User: The target is GTP-dependent dephospho-CoA kinase from a Candidatus Bathyarchaeota archaeon, possibly just one domain: MFATVGDYVTQHIIEADIHPDIAVIDHRIMREDVEPLEFQREKIFVKNPPGSITIEAQEMLHKAITFNRKLGVVVEGEEDLLVLPLMAMMPTGSVIVYGQPREGMVVVTLTEERRRWAKNFMTMMEEKAN
The starting design is a 71-residue minibinder: NNSLQELEEELTDEKIKKEAKRRVKELFGIDDIIVRIARNEETQKRFYIIFSPKGEILGWATSEGEFNFLQ

In silico complex, binder last:
């Protein structure tokens, strides 16, 4: 399974005629001077405030993964931390491409070790207030 | 209220970031890092996601000083 995270990464991958199974972007109008015309896929919308990995975001990402459609996940807030739940939920052998401010694109090949590490983080991150 | 709590968080952030940088250098030989902060929505517990300068995920830490590195 193939996912992209970030508007710039997603745009570049699609412009190269590579079509991710899941594309996570933070706003429909992310580039003021660019219309998302090439991003014509079914979209689901989720709120994820800065510095958060919300339950809503996790549920929507799980849905996007399990329905196996070429979906766009439009995030109100910040999408960069959502790489972590993707690593926890996607099948082993999946590829995730995401952007960082300084280095451009980073490619993660999801090994079972990386998947377990991400699941452990999400368990700690989801700890209930009881 | 919140301003005192924010100051305490900033001091903790700086402490964790400094320790993360030290551990990353020891474990990976990398002199610099990028840190992103995530919060549990219900408990407000803080997590520090540690990246290499190239953007590779290296690990995470907690405000209590727990570290978990990804090889």
């Amino acid at each position: 399974m193939f996912a992209t995270v970030g508007d710039y990464v997603t745009q570049h991958i699609i412009e190269a005629d590579i079509h991710p199974d899941i594309a996570v972007i933070d706003h429909r109008i992310m580039r003021e001077d660019v219309e998302p015309l090439e991003f014509q896929r079914e979209k689901i919308f989720v709120k994820n405030p800065p510095g958060s990995i919300t339950i809503e975001a996790q549920e929507m990402l799980h849905k996007a993964i399990t329905f196996n459609r070429k979906l766009g996940v439009v995030v109100e807030g910040e999408e960069d931390l959502l790489v972590l739940p993707l690593m926890a939920m996607m099948p082993t052998g999946s590829v995730i491409v995401y952007g960082q401010p300084r280095e451009g694109m980073v490619v993660v090949t999801l090994t079972e070790e990386r998947r377990r590490w991400a699941k452990n983080f999400m368990t700690m991150m989801e700890e209930k207030a009881n | 209220n919140n301003s005192l709590q924010e100051l305490e968080e900033e001091l903790t952030d700086e402490k964790i970031k400094k320790e993360a940088k030290r551990r990353v250098k020891e474990l990976f030989g990398i002199d610099d890092i990028i840190v992103r902060i995530a919060r549990n929505e219900e408990t407000q517990k803080r997590f520090y996601i540690i990246f290499s300068p190239k953007g590779e995920i290296l690990g995470w830490a907690t405000s209590e000083g727990e570290f978990n590195f990804l090889q």
Where do they meet?

Advisor: The binder's strands and loops cover a hydrophobic patch on the target's helices, including L84, W117, F121, M124 and M125. Nearby, binder R36 forms a salt bridge with target D80, and the backbone of binder R39 hydrogen-bonds to that of target G51. Every structure and binding outcome here is computed, and none is measured.

User: Does N40S compromise predicted recognition of the target?

Advisor: No, predicted recognition improves, so the edit stays. In the binder's first strand, N40 hydrogen-bonds to the backbone of target M125 and E127, while serine keeps only the M125 bond. Binder K45 loses its salt bridge to target E127, but binder E41 gains a bond to the target's I55 backbone. The smaller side chain may let this segment settle better.

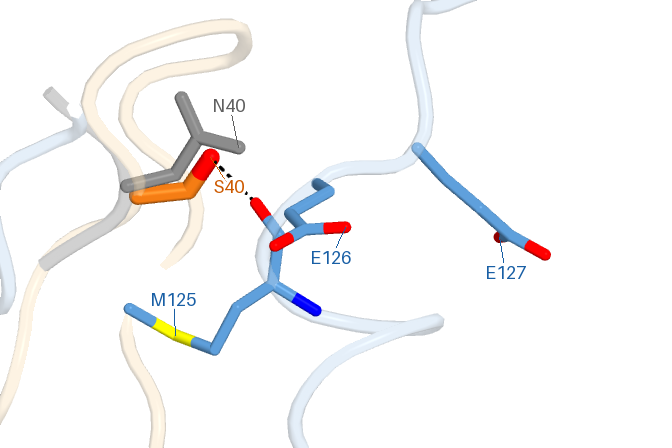
N40S beside target M125, E126 and E127, with the old side chain gray, the new one orange and target residues blue. Here and below, any dashes link polar atoms that lie close in one sampled model; the description keeps to bonds found in a majority of the models.

User: Does the I57F mutant retain less predicted affinity than the best design so far?

Advisor: Yes, it retains less. The binder's loop residue I57 rests against target Y98 and W117, and its backbone hydrogen-bonds to Y98. The mutant cannot be placed reliably, perhaps because a rigid ring is too bulky there.

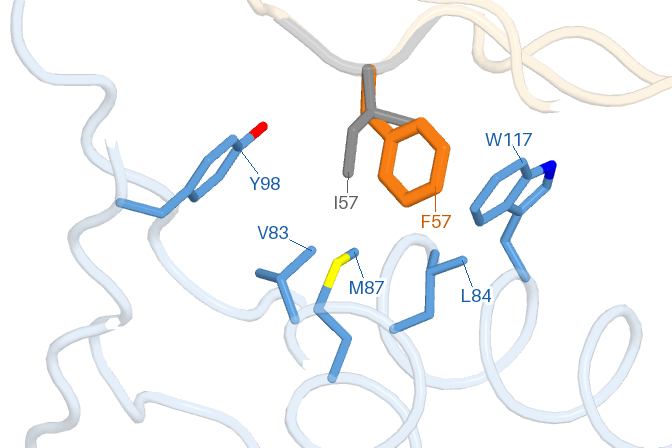
I57F with target V83, L84, M87, Y98 and W117.

User: Does A38V+L70M reduce the binder's predicted affinity?

Advisor: No, it raises it, and both edits carry forward. In the first strand, A38 only grazes the target, whereas valine nestles among target S52, I53, L81 and M125, plausibly filling spare room. Near the binder's tail, M70 meets target R114 and W117 as leucine does. Neither edit can be credited alone.

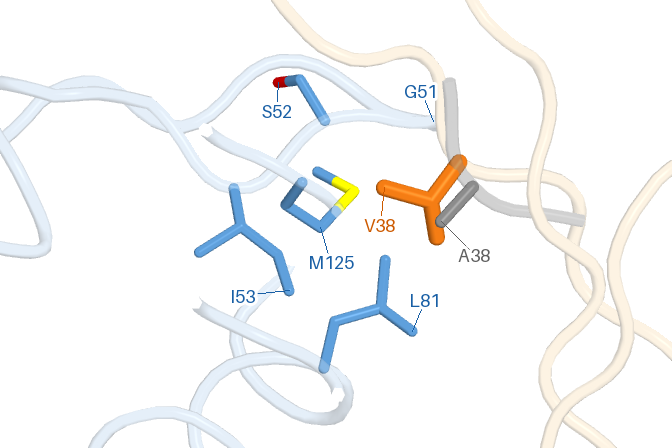
A38V with target G51, S52, I53, L81 and M125.

User: Is S40M+W60M predicted to compromise recognition?

Advisor: Yes, predicted recognition is badly compromised. M40 still touches target M125 but cannot make serine's hydrogen bond, and binder E41 loses its hold on target T54 and I55. In the third strand, M60 meets target W117, F121 and M124 as tryptophan does, but without a broad, flat ring. Either edit could be responsible.

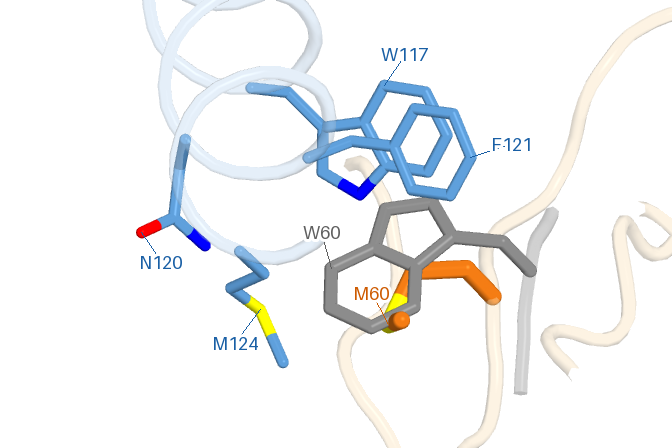
W60M with target W117, N120, F121 and M124.

User: Does the E41H mutant retain less modelled affinity than the best design so far?

Advisor: No, it retains about the same, and E41 stays. This binder loop glutamate leans on target T54 and bonds to the I55 backbone, while histidine only brushes that area. Those contacts appear dispensable.

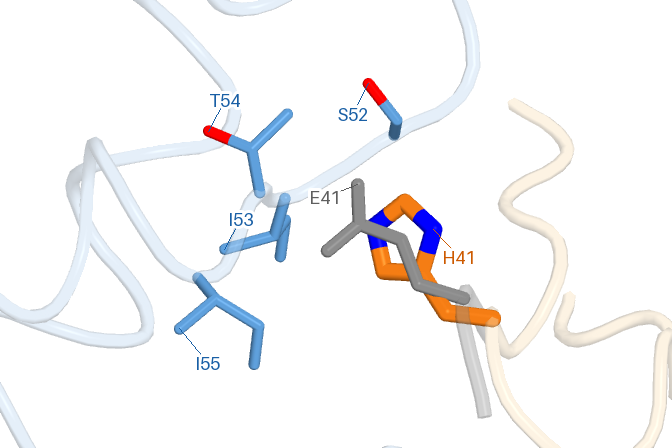
E41H with target S52, I53, T54 and I55.

User: Does S40L+K54Y reduce predicted affinity?

Advisor: Yes, it reduces it sharply, leaving no dependable binding pose. Leucine lacks the hydroxyl that S40 offers to target M125. Tyrosine replaces a loop lysine whose backbone pairs with that of target Q100. Both mutants with a larger, greasy residue 40 fare poorly, though each carries a second edit.

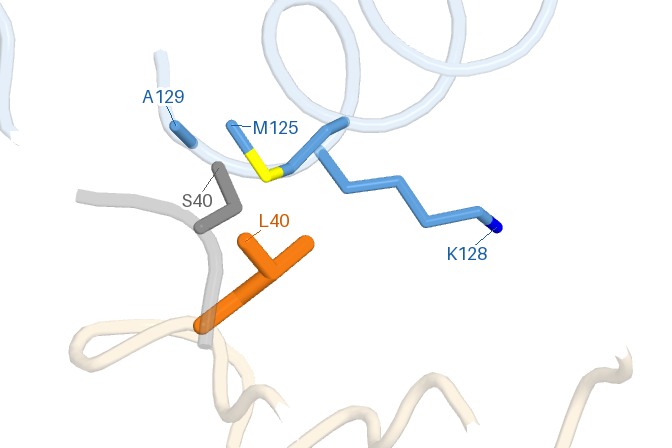
S40L with target M125, K128 and A129.

User: Does W60Y compromise predicted recognition?

Advisor: No, predicted recognition improves, and Y60 joins the best design so far. Both rings lie against target W117, F121 and M124, so the contacts do not explain the gain. The smaller aromatic may simply fit better.

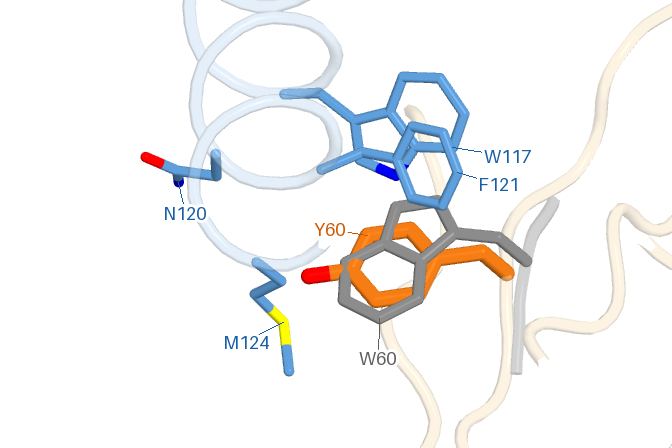
W60Y with target W117, N120, F121 and M124.

User: Does the R36L mutant retain less predicted affinity than the best design so far?

Advisor: Yes, much less. From the first strand, R36 now forms salt bridges with target E78 and D80. With leucine, the binder has no reliable placement, which suggests that these acidic residues need a positive partner.

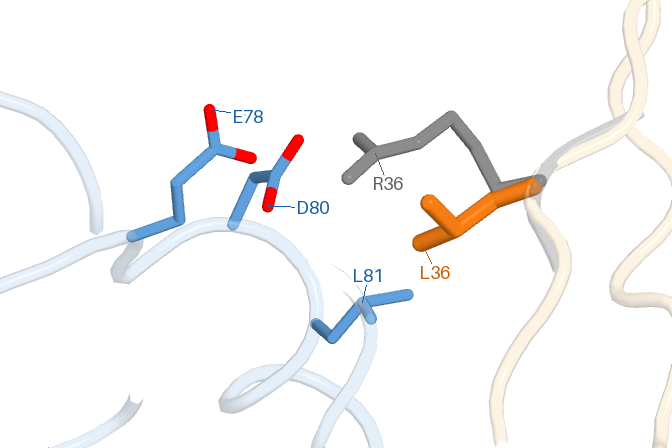
R36L, laid onto the earlier design's pose, with target E78, D80 and L81.

User: Does Q71N reduce computed affinity?

Advisor: No, it leaves it about as is, so Q71 stays. The binder's terminal glutamine skims target R114, and asparagine skims E113 and R114. Shortening so peripheral a side chain probably changes little.

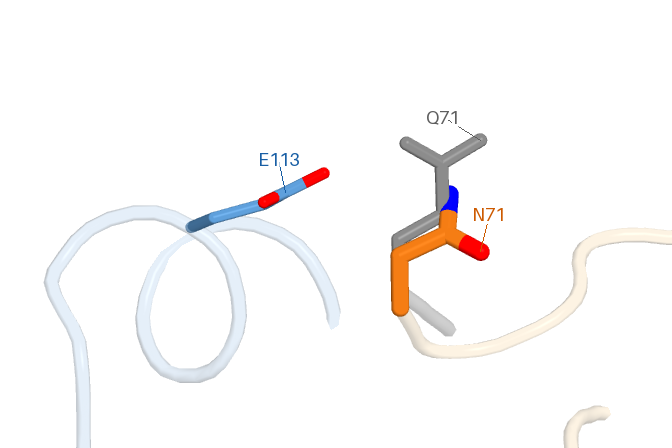
Q71N with target E113.

User: Is I34H expected to compromise recognition?

Advisor: No, predicted recognition is essentially unaffected, and I34 stays. Neither side chain makes lasting contact with the target from this first-strand position, which likely explains the tolerance.

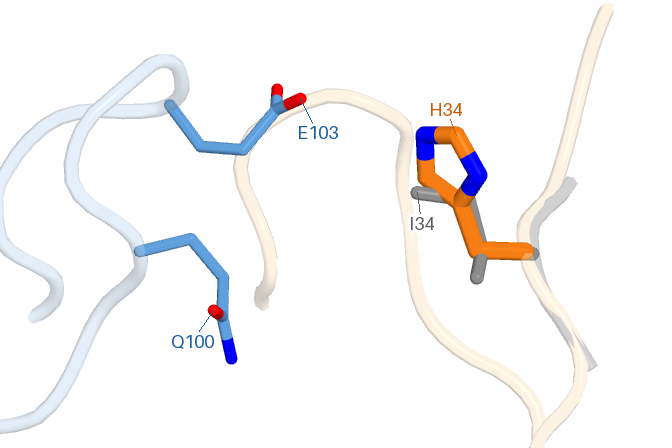
I34H with target Q100 and E103.

User: Does the R36Y+K54E+M70W mutant retain less predicted affinity than the best design so far?

Advisor: Yes, far less, and its pose is uncertain. Tyrosine removes the charge facing target E78 and D80, glutamate brings a negative charge near target E103, and tryptophan adds bulk where M70 meets target M87, R114 and W117. Given R36L, the first edit might suffice, leaving the others unjudged.

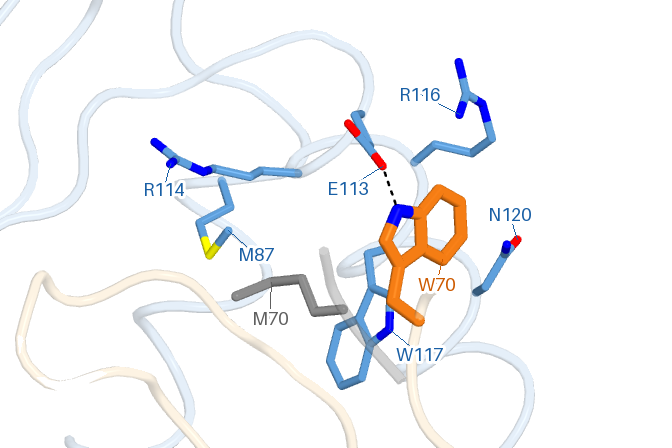
M70W with target M87, E113, R114, R116, W117 and N120.

User: Does R22K+R36K+I49V reduce predicted affinity?

Advisor: No, it raises it, and all three carry forward. K36 preserves the salt bridges to target E78 and D80 and also lies against E78. In the second strand, V49 keeps isoleucine's contacts with target L84 and F121 and adds L81. Residue 22, in the binder's helix, has no persistent target contact either way. Binder K54 also engages target Q100, E103 and V106. Each edit's share is unknown.

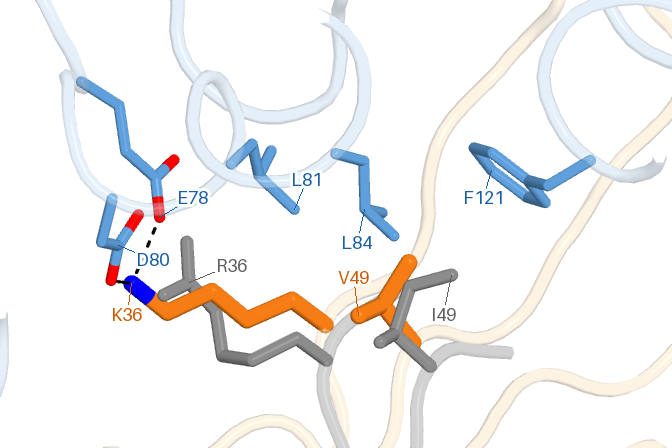
I49V and R36K with target E78, D80, L81, L84 and F121.

User: Does Y60Q compromise modelled recognition?

Advisor: Yes, it is predicted to suffer severely. Y60 now hydrogen-bonds to the backbone of target W117 and F121, besides covering them and M124. Glutamine loses those bonds and the M124 contact. Together with the W60M-containing mutant, this suggests the patch prefers an aromatic ring.

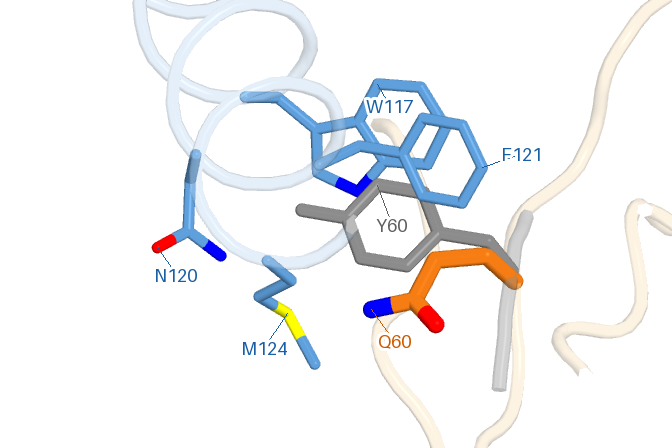
Y60Q with target W117, N120, F121 and M124.

User: Does the V38W+T43L mutant retain less predicted affinity than the best design so far?

Advisor: Yes, much less, with no trustworthy pose. Tryptophan probably overfills the space V38 occupies among target S52, I53, L81 and M125. However, leucine also replaces a polar loop threonine beside target K128 and A129, so the cause is unresolved.

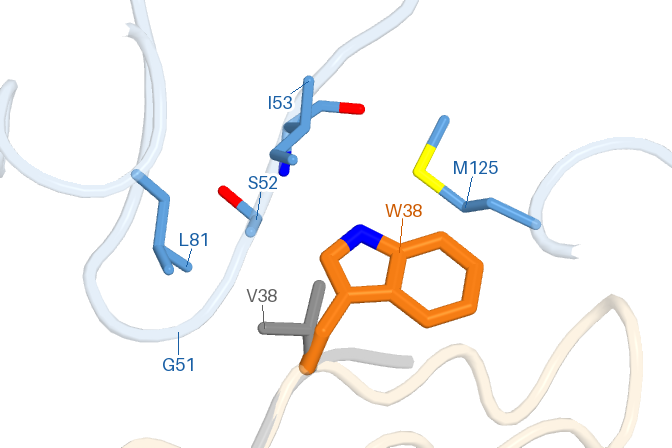
V38W with target G51, S52, I53, L81 and M125.

User: Does K36I+V38A+E42Q reduce predicted affinity?

Advisor: Yes, it reduces it greatly. I36 touches target L81 but gives up the salt bridges. A38 keeps only target M125 from valine's contacts, and loop residue Q42 loosens glutamate's contact with target E126. Losing the charge at 36 is again a likely cause, though not isolated here.

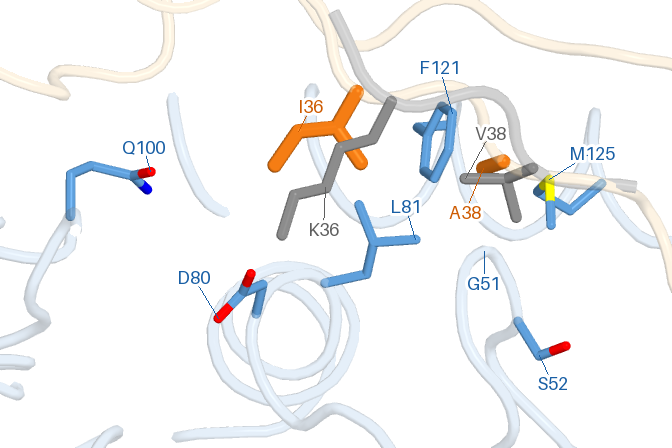
V38A and K36I with target G51, S52, D80, L81, Q100, F121 and M125.

User: Is L58N predicted to compromise recognition?

Advisor: Yes, predicted recognition is heavily compromised. In the third strand, L58 scarcely reaches target W117, and asparagine actually makes more contact with it. Yet binder K36 loses target E78, and binder S40 no longer rests on target M125. Leucine may support the binder's own fold, but the local contacts do not explain the drop.

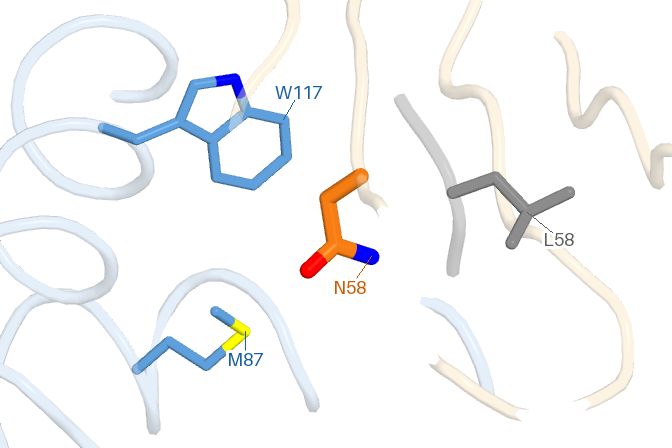
L58N with target M87 and W117.

User: Does the R39K mutant retain less computed affinity than the best design so far?

Advisor: No, it retains about the same, so R39 stays. This first-strand residue bonds to target G51 backbone to backbone, which lysine does too.

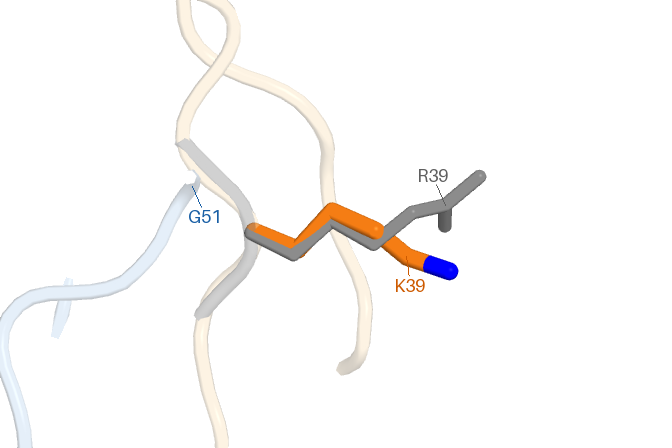
R39K with target G51.

User: Does I57L reduce predicted affinity?

Advisor: No, it leaves it roughly as is, and I57 stays. Leucine keeps the contacts with target L84 and W117 and the backbone bond to Y98, while trading contact with V83 for Y98. Unlike phenylalanine, it matches isoleucine's size, which may be why it fits.

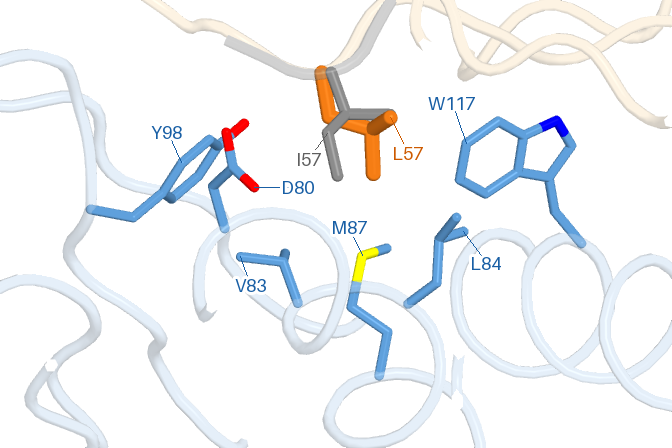
I57L with target D80, V83, L84, M87, Y98 and W117.

User: Which design is best overall?

Advisor: The one carrying R22K+R36K+A38V+N40S+I49V+W60Y+L70M is predicted to bind far better than the start, with a confidently modelled interface.
Its sequence is: NNSLQELEEELTDEKIKKEAKKRVKELFGIDDIIVKIVRSEETQKRFYVIFSPKGEILGYATSEGEFNFMQ

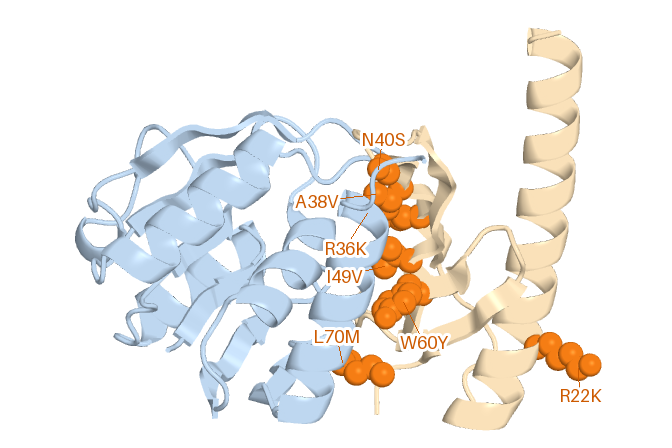
The final complex, with the target pale blue, the binder pale orange and side chains that differ from the start as orange spheres.

User: What does this target want from a binder?

Advisor: The predictions favor a positive charge at binder position 36, facing target E78 and D80, and an aromatic at 60, preferably tyrosine, against target W117, F121 and M124. They favor isoleucine or leucine at 57, near target L84 and W117, and a small hydrogen-bonding serine at 40, beside target M125.

Binder V38, V49 and M70 extend the hydrophobic contact, although their gains come only in combined edits. Binder F47 and F51 also cover the patch but are untested. Backbone bonds from binder 39 to target G51 and from binder 57 to target Y98 help locate the binder, while positions 34, 39, 41 and 71 tolerate the substitutions tried.

The predictions argue against an uncharged residue at 36, phenylalanine at 57, asparagine at 58 and a non-aromatic at 60. Less certainly, they also disfavor bulky side chains at 38 and 40.